# A nanobody against a STAS domain, substitution by substitution

Let's begin with a tryptophan, the only one in our target, a STAS domain protein from Planctomycetota. It sits on a helix, at a site that mixes hydrophobic side chains with aspartates. Our binder is a nanobody of 117 residues. Every structure and outcome we discuss is a computer prediction, and none comes from an experiment.

Here is the target: MVTTTTQGAVAVLAVDAPLNAESSDALRSAVEALPRIGRPQLVIDLSGVPLIDSAGCEALLDVRDSVCDIGGACCLAGVAPLCRDILWAAGLDEGFDVFQGTKEAVASYAR

And here is the starting nanobody: QVQLQESGGGLVEAGGSLRLSCLGSGLVSSIIINGWFRQAPGKEREFVASINLIGGRTNYADSVKGRFTISRDNAKNTVYLQMSSLKPEDTAVYYCAGLTKRLDIVWGQGTQVTVSS

Backbone model:
Amino acid sequence: MVTTTTQGAVAVLAVDAPLNAESSDALRSAVEALPRIGRPQLVIDLSGVPLIDSAGCEALLDVRDSVCDIGGACCLAGVAPLCRDILWAAGLDEGFDVFQGTKEAVASYAR
Amino acid sequence: QVQLQESGGGLVEAGGSLRLSCLGSGLVSSIIINGWFRQAPGKEREFVASINLIGGRTNYADSVKGRFTISRDNAKNTVYLQMSSLKPEDTAVYYCAGLTKRLDIVWGQGTQVTVSS
């Protein structure tokens, strides 16, 4: 399950399931469905994600790259401790700005 | 190929203790993170505890912090979940999980824990 909300100009995509092949497809679809108003500012809220596998890791990179390719930005919020260890093991820990929660992540775009 | 086998489940009175074991076989050296999850009837599988075998870090769900301890005996290829101060809410099938170097998730078959009041 992927839920899209907006806080100001920032799109927040909340994933509430393991991040695997199926939910990754939902995440990519949610990004594709975002309105094309300016340069996207995206938060991926992972607070509801108990596990990430290789397909999930690939999806996070794909989303970041697709948003950055059109001049936007993407960050992560609410990464649970197990998922933090998985991202570290996958070598993705330096590839994203990671915030404790969506409030902090959204605030990062106010600079 | 890695296989995980849980054991140690059973019926225990509230306030009691139980130790679950998860024995790995096959290509066990490929596992980099072990975890325990649980699933009560009609509910989704939820995270309980994990141990990062490379960095040594352990993590716990808030609902079990201070009561459960995850540990690993490398010589026996076995991961343990020591459960103390058990509550009826802890009743579930407990699953062992392993994350491989290739980021594949391996699951055990599960072991039933039932906590009576």
């Amino acid at each position: 399950m992927v839920t899209t909300t907006t806080q100001g100009a920032v799109a927040v995509l909340a994933v509430d399931a393991p991040l695997n092949a199926e939910s990754s497809d939902a995440l990519r679809s949610a990004v594709e469905a975002l309105p094309r108003i300016g340069r996207p500012q995206l938060v991926i809220d992972l607070s509801g994600v108990p596990l990430i596998d290789s397909a999930g890791c690939e999806a996070l990179l794909d989303v970041r790259d697709s948003v950055c390719d059109i001049g936007g930005a993407c960050c992560l919020a609410g990464v649970a401790p197990l998922c933090r260890d998985i991202l570290w093991a996958a070598g993705l820990d330096e590839g994203f700005d990671v915030f404790q929660g969506t409030k902090e992540a959204v605030a990062s775009y106010a600079r | 190929q890695v296989q995980l086998q849980e054991s140690g489940g059973g019926l225990v009175e509230a306030g009691g203790s139980l130790r679950l074991s998860c024995l790995g076989s096959g290509l066990v050296s490929s596992i980099i993170i072990n975890g325990w999850f649980r699933q009560a009837p009609g509910k989704e599988r939820e995270f309980v505890a994990s141990i990062n075998l490379i960095g040594g870090r352990t993590n716990y769900a808030d609902s079990v912090k201070g009561r459960f301890t995850i540990s690993r005996d490398n010589a026996k290829n076995t991961v343990y979940l020591q459960m103390s101060s058990l509550k009826p809410e802890d009743t579930a099938v407990y699953y062992c999980a392993g994350l491989t170097k290739r980021l594949d998730i391996v699951w055990g078959q599960g072991t039933q824990v039932t906590v009576s009041s």

Residues are numbered sequentially along each chain, without an antibody numbering scheme. At the outset, the binder's framework residues F37, F47 and W107 cover target L51 and L82. CDR1 meets target D85 and I86, while CDR2 reaches P81, D85 and our tryptophan, W88. CDR3 runs across target L51, D53, S54, I86 and A90.

Each trial is made on, and compared with, the best design so far, which we call the parent sequence.

## Trial 1: R57S + D104E

With R57S + D104E, predicted binding is weaker. In CDR2, serine keeps a hydrogen bond to target D85 but gives up the salt bridge, along with arginine's awkward proximity to target R84. In CDR3, D104 grazes target S54, whereas glutamate finds no lasting contact. The lost salt bridge is a plausible cause, though we cannot separate the two substitutions.

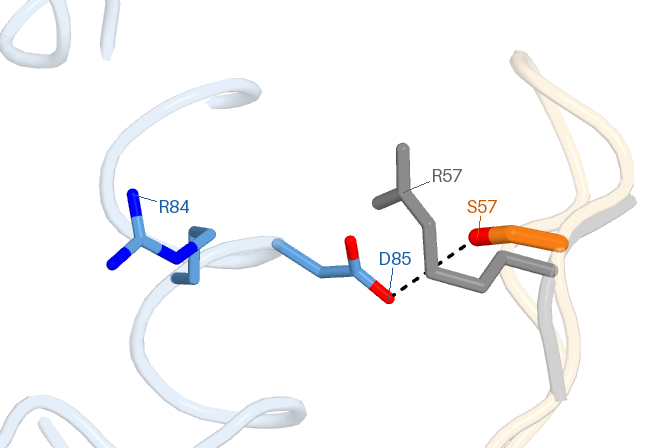
R57S beside target R84 and D85, with the old side chain in gray, the new one in orange and target residues in blue. Each close-up shows one of several predicted models, with close polar atoms joined by dashes; the text counts only contacts that most of the models share.

## Trial 2: I33L

I33L makes predicted binding much weaker. The CDR1 isoleucine rests against target D85 and I86, and with leucine the binder has no reliable placement. These side chains differ only in where they branch, so shape probably matters here as well as hydrophobicity.

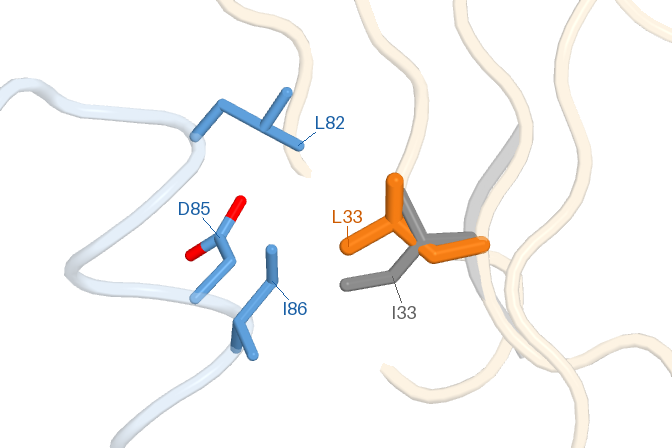
I33L with target L82, D85 and I86.

## Trial 3: L103W

Next is L103W, and predicted binding is far weaker. In CDR3, L103 lies against target S54 and A90, and its backbone hydrogen-bonds to that of S54. With tryptophan, the complex cannot be modelled confidently. Perhaps the large ring leaves no room for the backbones to meet.

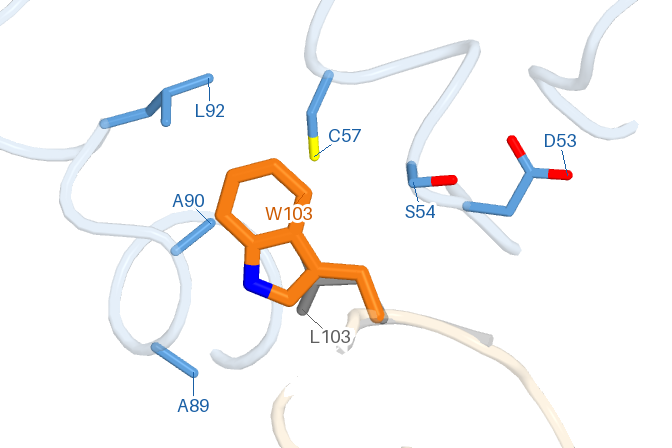
L103W among target D53, S54, C57, A89 and A90.

## Trial 4: G55V

For G55V, predicted binding is stronger. Glycine makes no lasting contact from this CDR2 position, but valine leans against target W88, which binder I54 already touches. Covering more of that broad ring is a likely benefit. Binder R57 also no longer sits close to target R84. G55V joins the parent sequence.

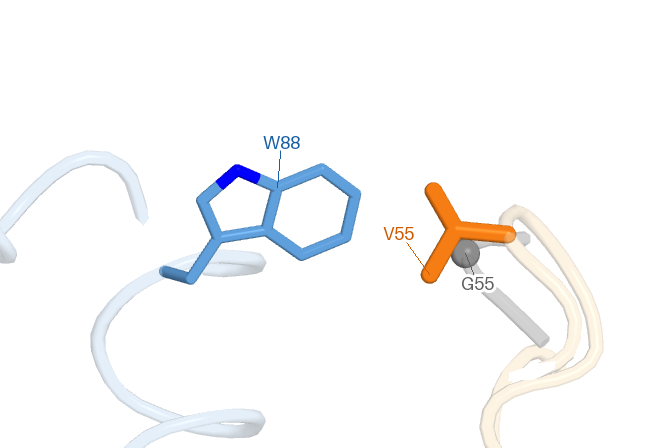
G55V next to target W88.

## Trial 5: S50L + L99Y

S50L + L99Y gives much weaker predicted binding. In CDR2, serine only brushes target L82, while leucine contacts P81 and L82. In CDR3, tyrosine keeps L99's contact with target I86 and adds a hydrogen bond to the I52 backbone. Binder N59, however, loses its hydrogen bond to target D85. New contacts evidently guarantee nothing, and either substitution could be responsible.

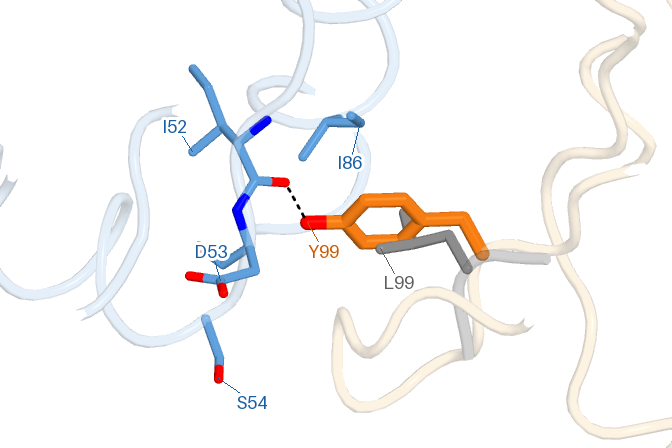
L99Y with target I52, D53, S54 and I86.

## Trial 6: S50A

Predicted binding with S50A is far weaker. Alanine, like serine, just skims target L82. The substitution removes only a hydroxyl, and the contacts do not explain so large an effect.

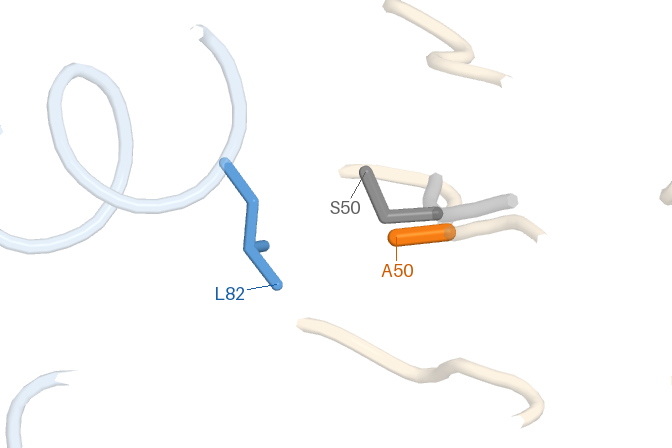
S50A near target L82.

## Trial 7: N59F

N59F leaves predicted binding weaker. The CDR2 asparagine touches target P81 and hydrogen-bonds to D85. Phenylalanine lies against both but cannot donate that bond, and a nonpolar ring is probably a poorer neighbor for the carboxylate.

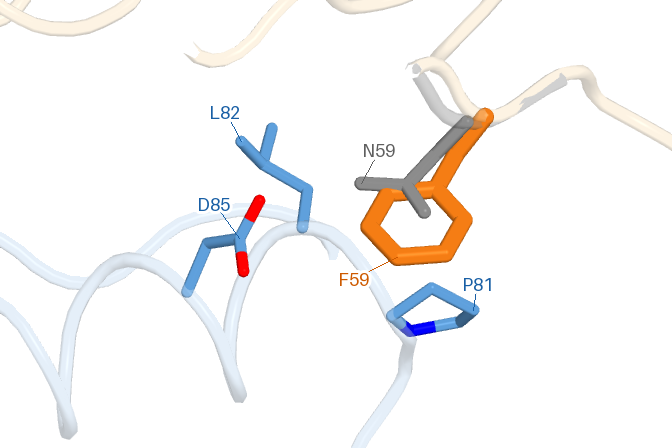
N59F with target P81, L82 and D85.

## Trial 8: L99S

When we make L99S, predicted binding becomes much weaker. Leucine meets target I86, whereas the small, polar serine holds no target contact. Binder R57 also returns to the vicinity of target R84. We can infer that I86 needs hydrophobic cover from this position.

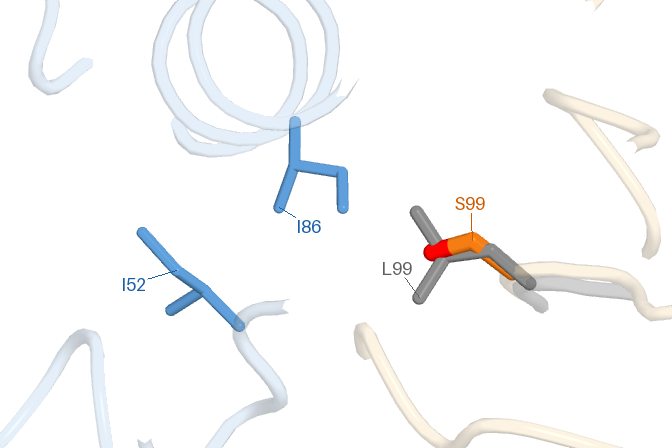
L99S with target I52 and I86.

## Trial 9: I105L

The outcome of I105L is weaker predicted binding. Isoleucine at this CDR3 position spans target L51 and D53, but leucine retains only L51. Branching close to the backbone may be what lets isoleucine reach both.

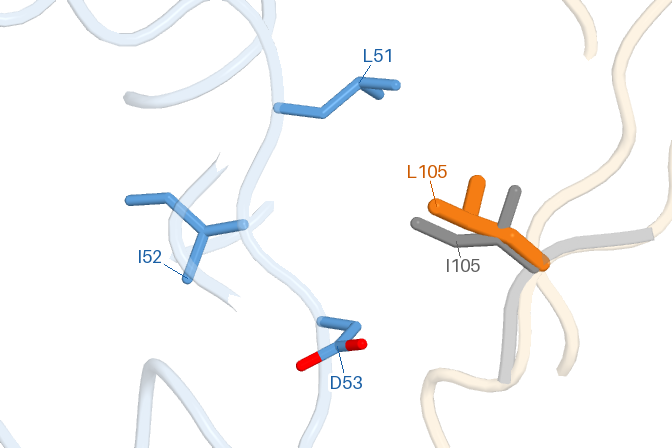
I105L beside target L51, I52 and D53.

## Trial 10: T100I + I105M

With T100I + I105M, both in CDR3, predicted binding is much weaker. Neither residue at binder position 100 steadily touches the target, and methionine keeps target L51 but loses D53. The effects spread further: binder I33 and L99 leave target I86, and L103 loses its backbone bond to target S54. This suggests a shifted loop, though we cannot say which substitution moves it.

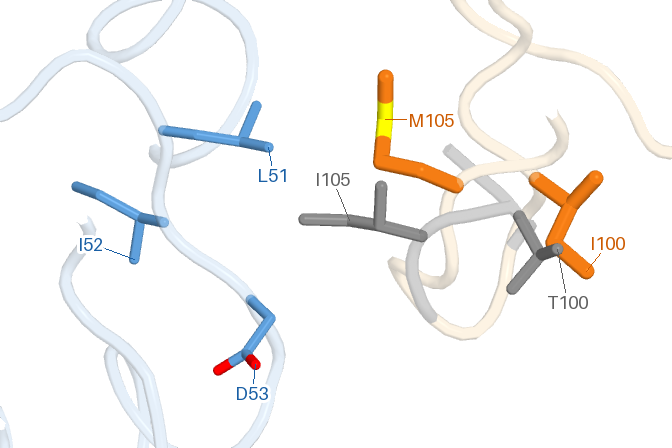
I105M + T100I with target L51, I52 and D53.

## Trial 11: N59R

For N59R, predicted binding is weaker. Arginine keeps the contact with target P81, lies along D85 and replaces asparagine's hydrogen bond with a salt bridge. That sounds attractive, but binder R57 already pairs with this aspartate. Taken with N59F, the result suggests that bulky side chains fit poorly here.

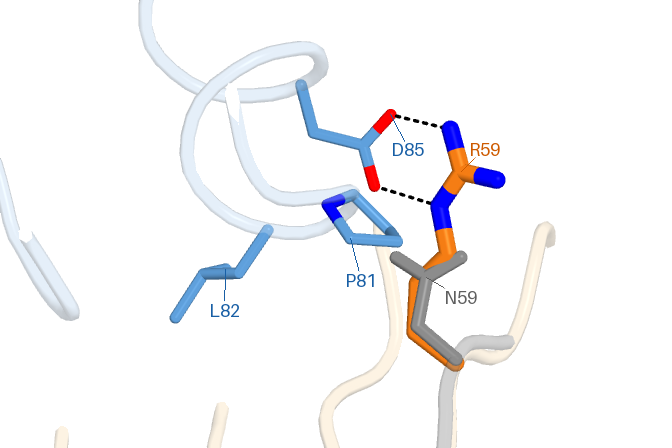
N59R with target P81, L82 and D85.

## Trial 12: S50F

S50F makes predicted binding stronger. Where serine scarcely reaches target L82, phenylalanine lies across P81, L82 and D85. The hydrogen bond to D85 passes from binder N59 to binder N52. The flat ring may fill this space in a way that alanine cannot and leucine may not. We carry S50F into the parent sequence.

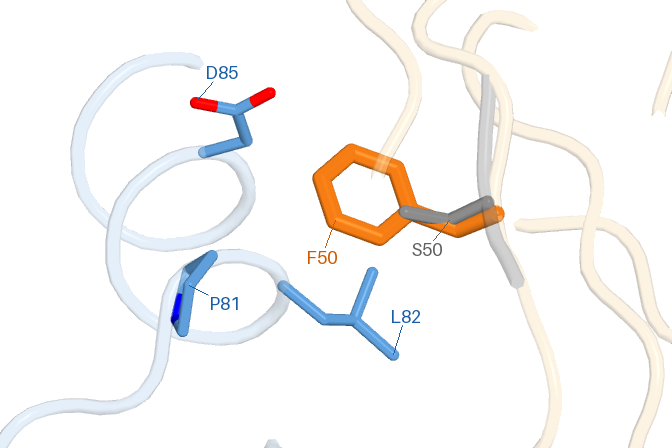
S50F against target P81, L82 and D85.

## Trial 13: V55R + R57Y

After V55R + R57Y, predicted binding is weaker. The new arginine keeps valine's contact with target W88 and forms a salt bridge to D85. Tyrosine touches and hydrogen-bonds to D85, ending both R57's salt bridge and its closeness to target R84. The charge pair has effectively moved along CDR2, and the contacts offer no clear reason for the decline.

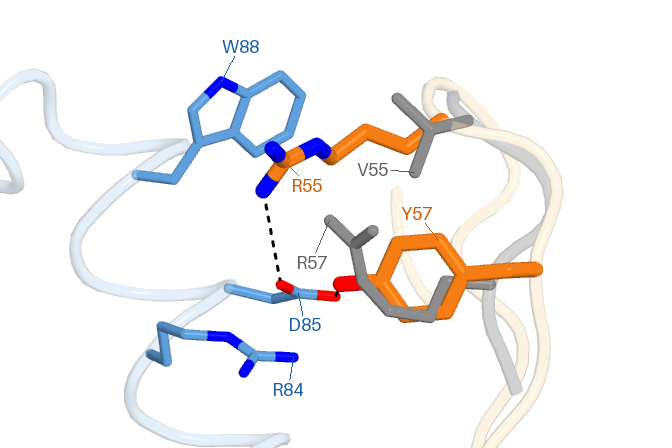
R57Y + V55R with target R84, D85 and W88.

## Trial 14: N52L + I54G

Predicted binding for N52L + I54G is far weaker. In the parent sequence, N52 hydrogen-bonds to target D85 and I54 rests on W88. Leucine cannot make that bond, glycine has no side chain to cover the ring, and no dependable complex emerges. Either loss in CDR2 might be enough.

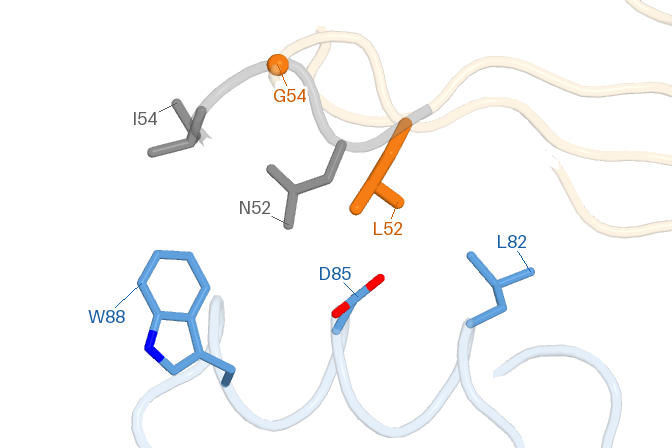
N52L + I54G with target L82, D85 and W88.

## Trial 15: L99I + L103A

L99I + L103A yields stronger predicted binding. Isoleucine preserves the contact with target I86. Alanine gives up target A90 and picks up D53, while keeping both the contact and the backbone bond with S54. Elsewhere, binder I32 now touches target A89, and binder D104 hydrogen-bonds to target S54. CDR3 may be settling closer, although the credit belongs to the pair. Both enter the parent sequence.

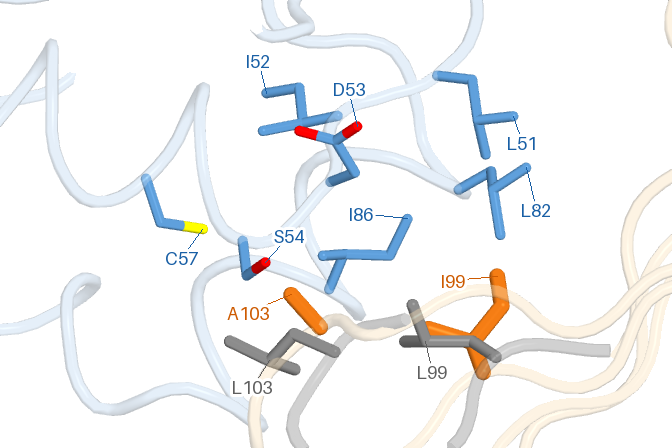
L103A + L99I among target I52, D53, S54, L82 and I86.

## Trial 16: N52S + A103K

With N52S + A103K, predicted binding is much weaker. The parent sequence uses N52 to bond with target D85 and A103 to sit against D53 and S54, but this variant has no trustworthy placement. Serine may be too short, or lysine too long, despite the nearby negative charge of D53.

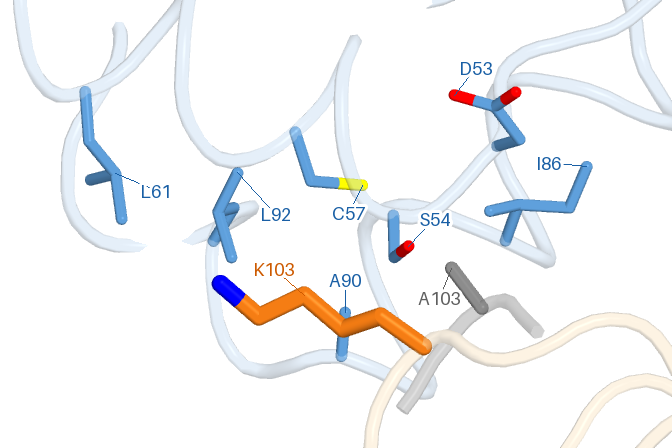
A103K among target D53, S54, C57, I86 and A90.

## Trial 17: I33T + R57G

For I33T + R57G, predicted binding is far weaker. I33 contacts target D85 and I86, and R57 forms a salt bridge to D85. Threonine puts a hydroxyl into a hydrophobic contact, and glycine removes the charge. Either could explain why the binder's position becomes uncertain.

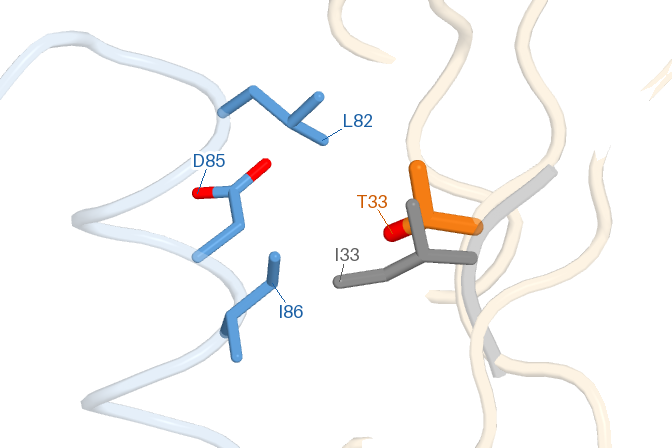
I33T with target L82, D85 and I86.

## What this target wants from a binder

The best design comes from trial 15 and carries S50F + G55V + L99I + L103A. Its predicted binding is much stronger than at the start, and its interface is modelled with confidence.

Here is its sequence: QVQLQESGGGLVEAGGSLRLSCLGSGLVSSIIINGWFRQAPGKEREFVAFINLIVGRTNYADSVKGRFTISRDNAKNTVYLQMSSLKPEDTAVYYCAGITKRADIVWGQGTQVTVSS

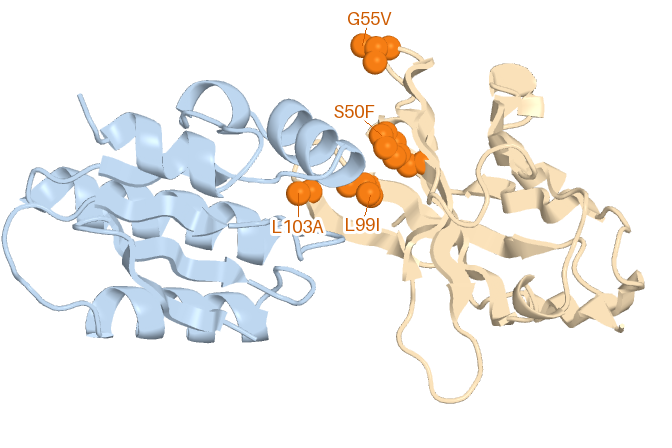
The final complex, with the target in pale blue, the binder in pale orange and side chains that differ from the start as orange spheres.

First, the predictions favor closely fitted hydrophobic cover. Binder F50 lies over target P81 and L82, I54 and V55 meet W88, I33 and I99 meet I86, and I105 spans L51 and D53. The framework aromatics F37, F47 and W107 contact target L51 and L82 as they do at the start, though no trial tests them.

Second, they favor polar partners for target D85, here binder N52 and R57, with a compact N59 beside target P81. At target S54, the favored design has a backbone bond from a small residue, A103, and a hydrogen bond from D104. Positions 52, 54, 57 and 104 change only in pairs, so their individual roles are less certain.

Finally, the predictions argue against leucine in place of binder I33 or I105, serine at 99, alanine at 50, and bulky side chains at 59 or 103. On this surface, they reward a good fit more reliably than an extra contact or charge.